Biochemist: The target is a Roadblock/LAMTOR2 domain-containing protein from Gammaproteobacteria. Its site combines a largely nonpolar helical face with acidic side chains nearby, so how does a 63-residue minibinder cover the one while satisfying the other?

The target sequence: MTESFNQVFSDIESKLKHVKVLNLTTADGFPLFTQCIDGFDIETDKLSAVTSSLTALSKAAAKQLLTSQFESTCIETDKGLLYMIQTNYQDKQCILSMLSGDKPNLAQIRYFMNKLAKYIETATLSADK

The starting binder: DLKKEFFKIAIKFLKNARKNGYSKSAIDAHKEIAKEVVKAYKDFLEDDEDKSLSKELEDLIKQ

The two are predicted to dock like this:
């Protein structure tokens, strides 16, 4: 059944404080779905380009330095956190990413983002509200 | 070789974004990442492939 990406965002926002943006992007950088909190302005195309590129670079690093499969990338700042994880959506490789505000709980973010990534692999999503 | 992979990835994304007509904001983001890759490795171009990849990426950035 189809679930709106807005509802997906609302569900994760209810479980994690300070979630600002949730984004799903193809591995080659095309934006599929983005939801933000009210009043938060983000350039969706820029977010998708950055997350897809950084994920590809991180995958190469994991393979070369650890001889291992990539799982996730996290960028921490004093103003918030960007978390990126691989998933599939409708048989395409995608990047699920989240921008969180200050005082993020990385363990909770990893837990819920892993669950969401698995849900997306079998979901049908819409941009409707 | 991670350096070579980073060059190849940056080249691939910038070429793909232009080929598929992605927005200026997306292309500019790829260019900024490409610039950082060039900067990170410019003193470590050890073989002919390194030099060729770096030059190709620099040329793409300038387009």
């Amino acid at each position: 059944m189809t679930e709106s990406f807005n509802q997906v965002f609302s569900d994760i926002e209810s479980k994690l404080k300070h979630v600002k943006v949730l984004n799903l992007t193809t591995a080659d950088g095309f934006p599929l779905f983005t939801q933000c909190i009210d009043g938060f302005d983000i350039e969706t195309d820029k977010l998708s380009a950055v997350t897809s590129s950084l994920t590809a670079l991180s995958k190469a690093a994991a393979k070369q330095l650890l001889t291992s499969q990539f799982e996730s990338t996290c960028i921490e700042t004093d103003k918030g956190l960007l978390y990126m994880i691989q998933t599939n959506y409708q048989d395409k490789q995608c990047i699920l990413s989240m921008l969180s505000g200050d005082k993020p709980n990385l363990a909770q973010i990893r837990y819920f983002m892993n669950k969401l990534a698995k849900y997306i692999e079998t979901a049908t999503l819409s941009a409707d509200k | 070789d991670l350096k070579k992979e980073f060059f190849k990835i940056a080249i691939k994304f910038l070429k793909n974004a232009r080929k598929n007509g992605y927005s200026k904001s997306a292309i500019d983001a790829h260019k900024e990442i490409a610039k950082e890759v060039v900067k990170a490795y410019k003193d470590f171009l050890e073989d002919d492939e390194d030099k060729s990849l770096s030059k190709e990426l620099e040329d793409l950035i300038k387009q």

Structural biologist: It starts with two helices and their connecting loop against the site. All structures and binding effects here are computed inferences, not measurements.

Biochemist: Any binding penalty from the binder edits L2->V, N16->Q, Y22->F and A26->K?

Structural biologist: Yes, a large predicted penalty, with no reliable pose. Originally, first-helix L2 rests on target A60, A61, Q64 and L65, and second-helix A26 on target D45. First-helix N16 and loop residue Y22 hydrogen-bond to target D28, N16 through that residue's backbone. Shortening the leucine or removing the tyrosine hydroxyl could hurt, but the causes are inseparable. The start remains the running best.

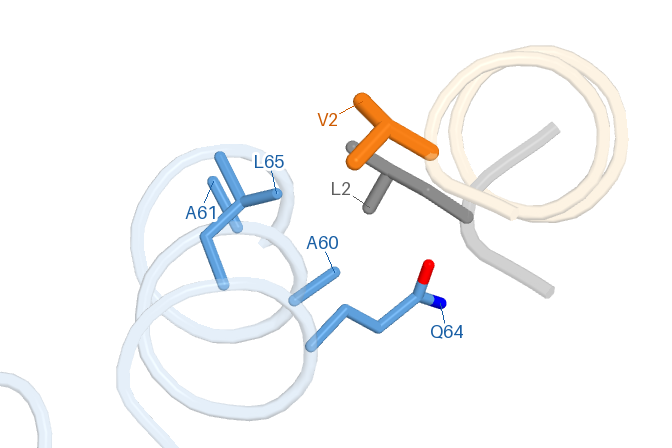
L2->V beside target A60, A61, Q64 and L65, with the old side chain gray, the new one orange and the target blue. The close-ups each come from a single predicted structure, whose polar contacts are dashed; the text follows the consensus of the predictions, so the two can differ.

Biochemist: Characterise the binding outcome of E5->S, S23->H and S25->W.

Structural biologist: Impaired binding is predicted. First-helix S5 gains a hydrogen bond to target Q64. However, loop S23 and second-helix S25 lose theirs to target D45 and E43, which the new rings merely lean against. Small hydroxyls probably suit those carboxylates better.

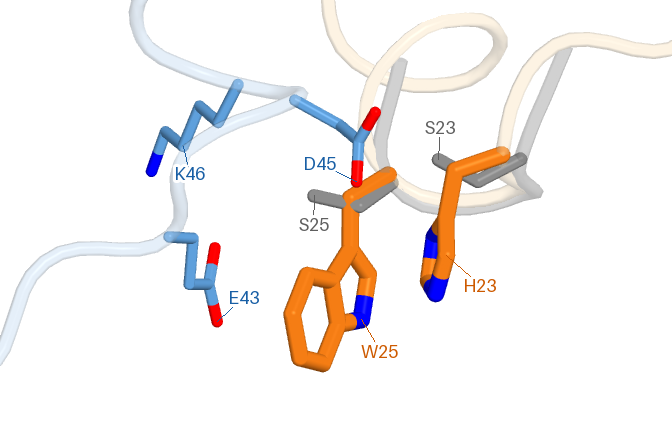
S25->W and S23->H with target E43, D45 and K46.

Biochemist: Could D1->N, L2->I, A26->E and I33->E boost binding?

Structural biologist: No, predicted binding falls sharply, and the pose is uncertain. The original D1 backbone bonds to target Q64, beside L2's patch. In the second helix, A26 meets target D45 and I33 meets V50, so the glutamates would plausibly face a like charge and a greasy surface.

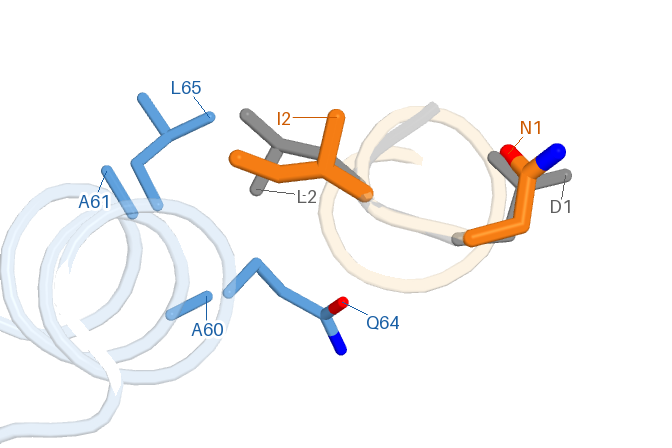
L2->I and D1->N, laid onto the earlier design's pose, with target A60, A61, Q64 and L65.

Biochemist: I was wondering whether F13->H, N20->K and A29->G make this a weaker binder.

Structural biologist: Not weaker; stronger, in the prediction, and this becomes the running best. In the first helix, F13 lies across target D28, S52, S53 and A56, whereas histidine concentrates on S53 and hydrogen-bonds to it. Position 20, previously unengaged, forms a salt bridge with target D28. Second-helix position 29 now only grazes target K46, which pairs with binder E32, and binder N16 shifts from D28's backbone to its side chain. Better polar matching may explain the gain.

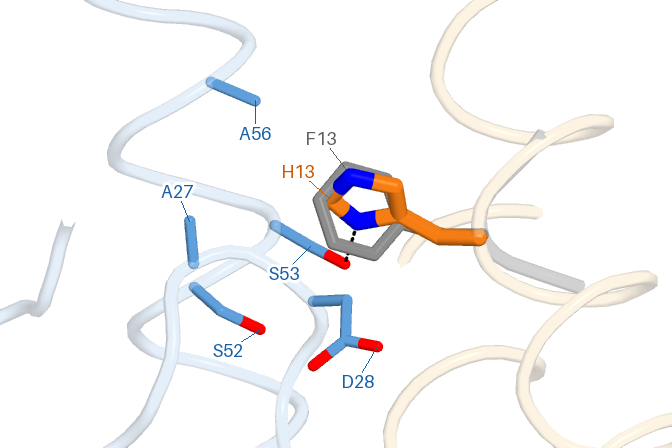
F13->H with target A27, D28, S52, S53 and A56.

Biochemist: Any penalty from E5->D, F6->W and S52->A?

Structural biologist: None; it's a predicted bonus, and all are carried forward. In the first helix, D5 hydrogen-bonds to target Q64, which glutamate only brushed. W6 keeps phenylalanine's packing on target L57 and adds a bond to its backbone, something an indole NH allows. Binder L2 loses a backbone bond to Q64, and binder position 52, in the third helix, stays off the interface.

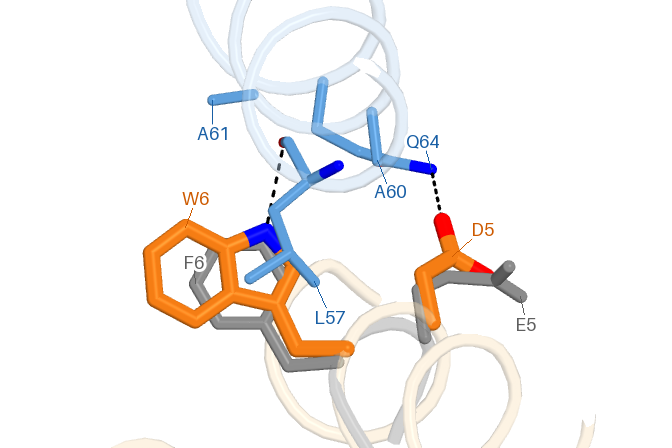
F6->W and E5->D with target L57, A60, A61 and Q64.

Biochemist: Characterise the outcome of D1->N and E58->T.

Structural biologist: Improved predicted binding, giving a new running best. The contacts don't explain it: the binder's first residue gives up its backbone bond to target Q64, and third-helix position 58 has no lasting contact either way.

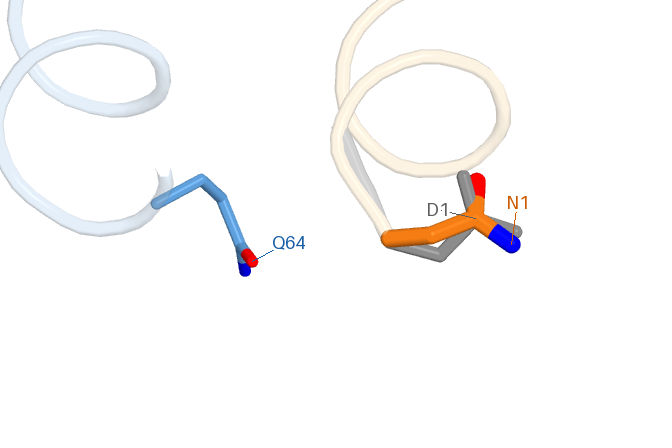
D1->N beside target Q64.

Biochemist: Could L2->E, D5->M and Y22->R strengthen binding?

Structural biologist: No, they are expected to reduce it greatly. E2 keeps only target Q64 from leucine's patch, and M5 exchanges the Q64 hydrogen bond for contact with target A60. R22 reaches target D45 and the G29 backbone, but it and binder N16 both let go of target D28. The new salt bridge apparently cannot repay those losses.

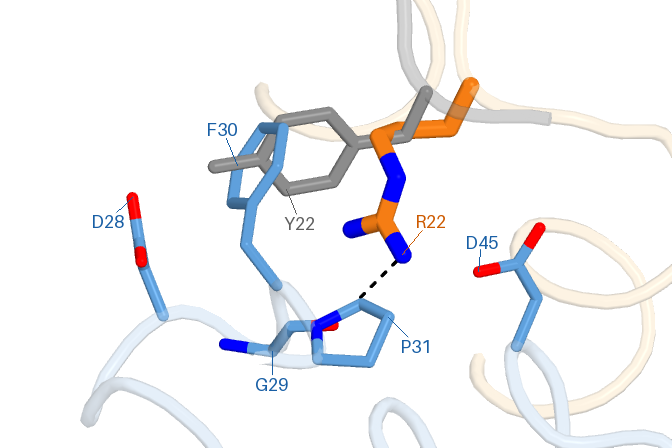
Y22->R with target D28, G29, F30, P31 and D45.

Biochemist: Do N1->S, S25->M, A26->L and I33->V make a weaker binder?

Structural biologist: Yes, much weaker in the model. Position 1 still skims target Q64. M25 loses the hydrogen bond to target E43, L26 spreads over target D45 and A49, and V33 keeps target V50 and S53 but loses L54. Greasy bulk beside the carboxylates is a plausible culprit.

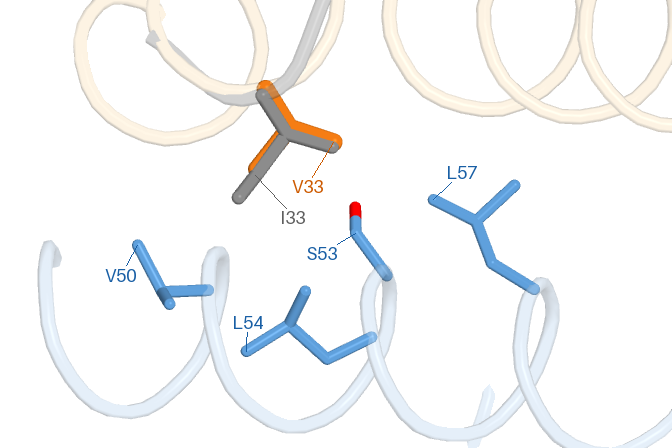
I33->V with target V50, S53, L54 and L57.

Biochemist: Any penalty from L2->F, D5->S, S25->P and E32->Q?

Structural biologist: Yes, a heavy predicted one. F2 packs only on target A61, though its backbone bonds to Q64. S5 preserves the bond to Q64, and second-helix Q32 bonds to target K46, where E32's pairing is unsteady. Proline cannot donate serine's bond to target E43. I suspect positions 2 and 25.

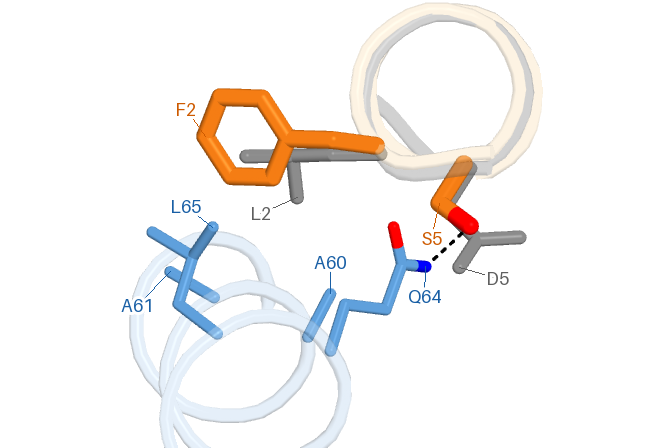
L2->F and D5->S with target A60, A61, Q64 and L65.

Biochemist: How would you characterise K20->E with Y22->F?

Structural biologist: Binding is predicted to be impaired. Both the salt bridge and the tyrosine hydrogen bond to target D28 disappear, although F22 still rests on target G29 and F30. Glutamate near that aspartate may also be repelled.

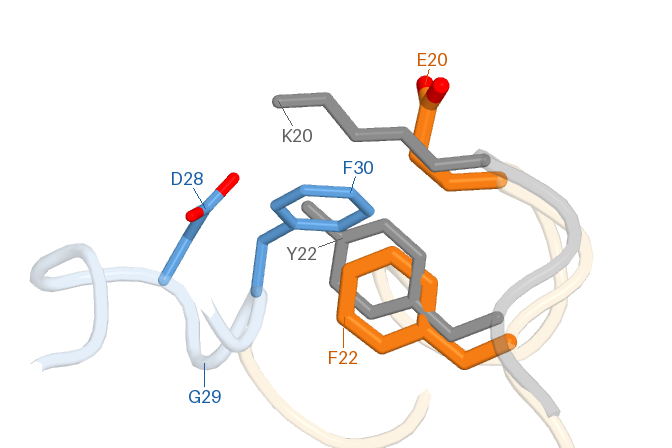
Y22->F and K20->E with target D28, G29 and F30.

Biochemist: Could D5->R, Y22->A and S23->G boost binding?

Structural biologist: No, they likely reduce it, going by the prediction. The edited positions lose their hydrogen bonds to target Q64, D28 and D45, respectively, and binder H13 loses its bond to target S53. A22 and binder K20 touch target F30, which seems poor compensation.

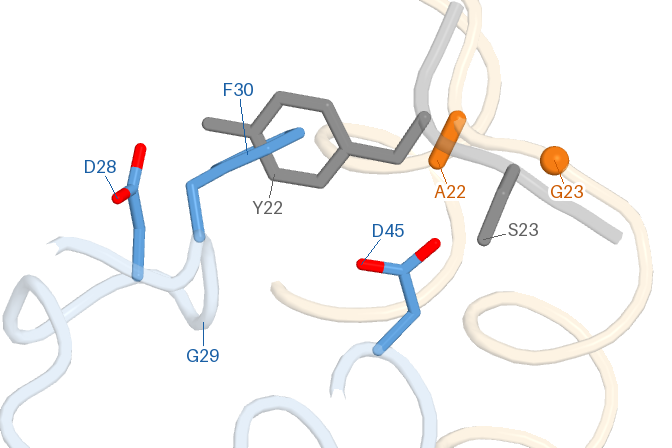
Y22->A and S23->G with target D28, G29, F30 and D45.

Biochemist: I wonder whether S23->N, E32->K and I33->F weaken the binder.

Structural biologist: Yes, it is predicted to be far weaker, with no dependable pose. Asparagine might disturb S23's bond to target D45, lysine might repel target K46, and phenylalanine might crowd I33's seat on target V50, S53 and L54. These remain guesses.

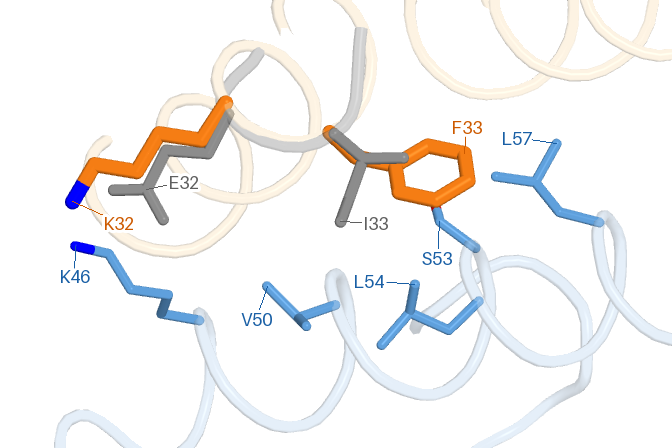
I33->F and E32->K, laid onto the earlier design's pose, with target K46, V50, S53, L54 and L57.

Biochemist: Any penalty from I9->N, Y22->K and S25->D?

Structural biologist: Yes, a severe computed penalty, and the binder's placement is unresolved. First-helix I9 normally covers target A56 and L57, a poor setting for an amide. Lysine removes the ring lying on target F30, and aspartate puts negative charge where serine bonds to target E43. Any could contribute.

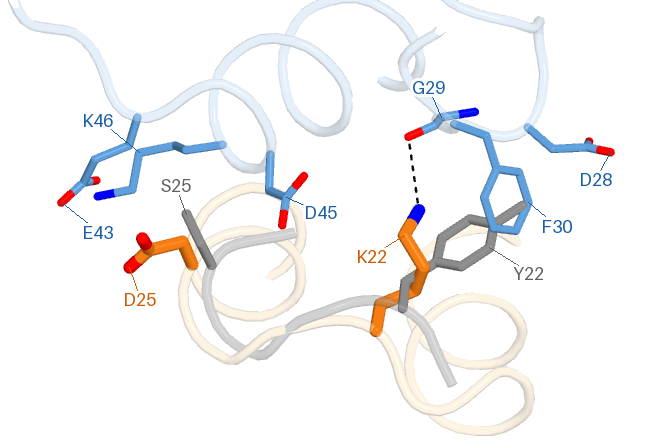
S25->D and Y22->K with target D28, G29, F30, E43, D45 and K46.

Biochemist: Characterise the outcome of N1->Q and Y22->F.

Structural biologist: Impaired binding, as modelled. Q1 makes fuller contact with target Q64, and F22 packs on target D28, G29 and F30 but cannot hydrogen-bond to D28. With the ring still in place, this points toward the hydroxyl, though the edit isn't isolated.

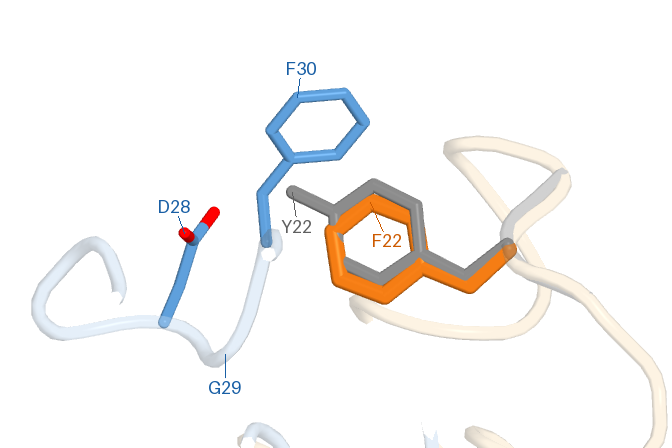
Y22->F with target D28, G29 and F30.

Biochemist: Could N16->D with Y22->F improve binding?

Structural biologist: No, a reduction is expected. Both positions lose their hydrogen bonds to target D28, and D16 has no persistent contact left. An amide can donate to a carboxylate, whereas another carboxylate would tend to repel it.

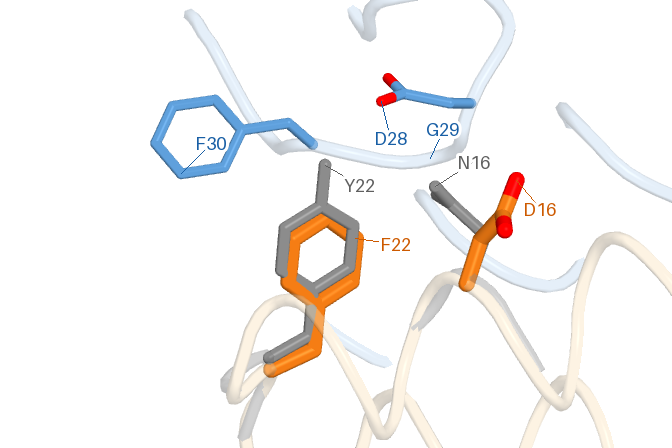
Y22->F and N16->D with target D28, G29 and F30.

Biochemist: Might K20->N, I33->V, A34->G and E36->A make a weaker binder?

Structural biologist: Yes, a weaker one is predicted. N20 loses the salt bridge to target D28, binder Y22 stops packing on D28, and V33 loses target L54. Positions 34 and 36 have no regular target contact, though glycine could loosen the second helix. The running best stands.

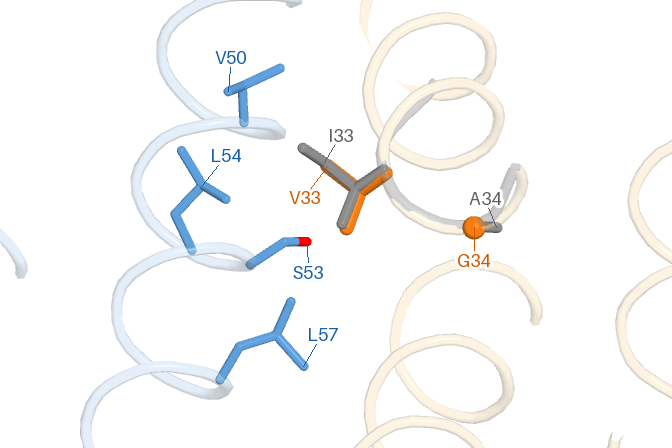
I33->V and A34->G with target V50, S53, L54 and L57.

Biochemist: Any penalty from A10->M, I27->V, I33->V and S54->F?

Structural biologist: None; the prediction is a bonus, and the edits are kept. First-helix M10 reaches target S53 and L57, where alanine had no stable contact. V33 this time retains target V50, S53 and L54, so valine is tolerable in this setting. Binder positions 27 and 54, in the second and third helices, remain off the interface, and binder L2 loses target L65. Methionine's extra packing is a likely contributor, but shares the credit.

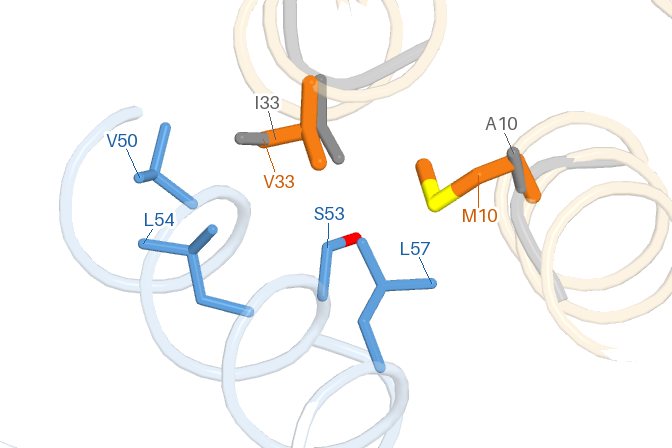
I33->V and A10->M with target V50, S53, L54 and L57.

Biochemist: Which design is best overall?

Structural biologist: That last mutant, which has a confidently modelled interface and is predicted to bind far better than the start.

Its sequence: NLKKDWFKIMIKHLKNARKKGYSKSAVDGHKEVAKEVVKAYKDFLEDDEDKALFKELTDLIKQ

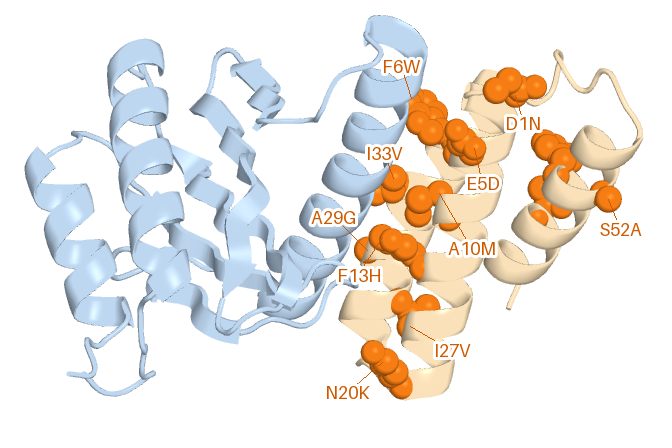
The whole final complex, with the target pale blue, the binder pale orange and side chains that differ from the start as orange spheres.

Biochemist: So what does this target want from a binder?

Structural biologist: The predictions favor nonpolar cover for its helical face: binder L2 on target A60 and A61, W6, I9 and M10 around target L57, and valine or isoleucine at binder position 33 on target V50 and L54. Polar groups complete that face, with binder D5 bonding to target Q64, W6 to the L57 backbone, and H13 and H30 to target S53.

At the acidic residues, they favor donors and positive charge: binder N16, K20 and Y22 around target D28, and small serines at binder positions 23 and 25 for target D45 and E43. Binder A26 stays small beside D45, and E32 can pair with target K46.

They disfavor acids facing the target's acids, bulky replacements for those serines, loss of the Y22 hydroxyl, and polar substitutes at binder positions 2, 9 and 33. Since every mutant combines edits, each preference is an inference.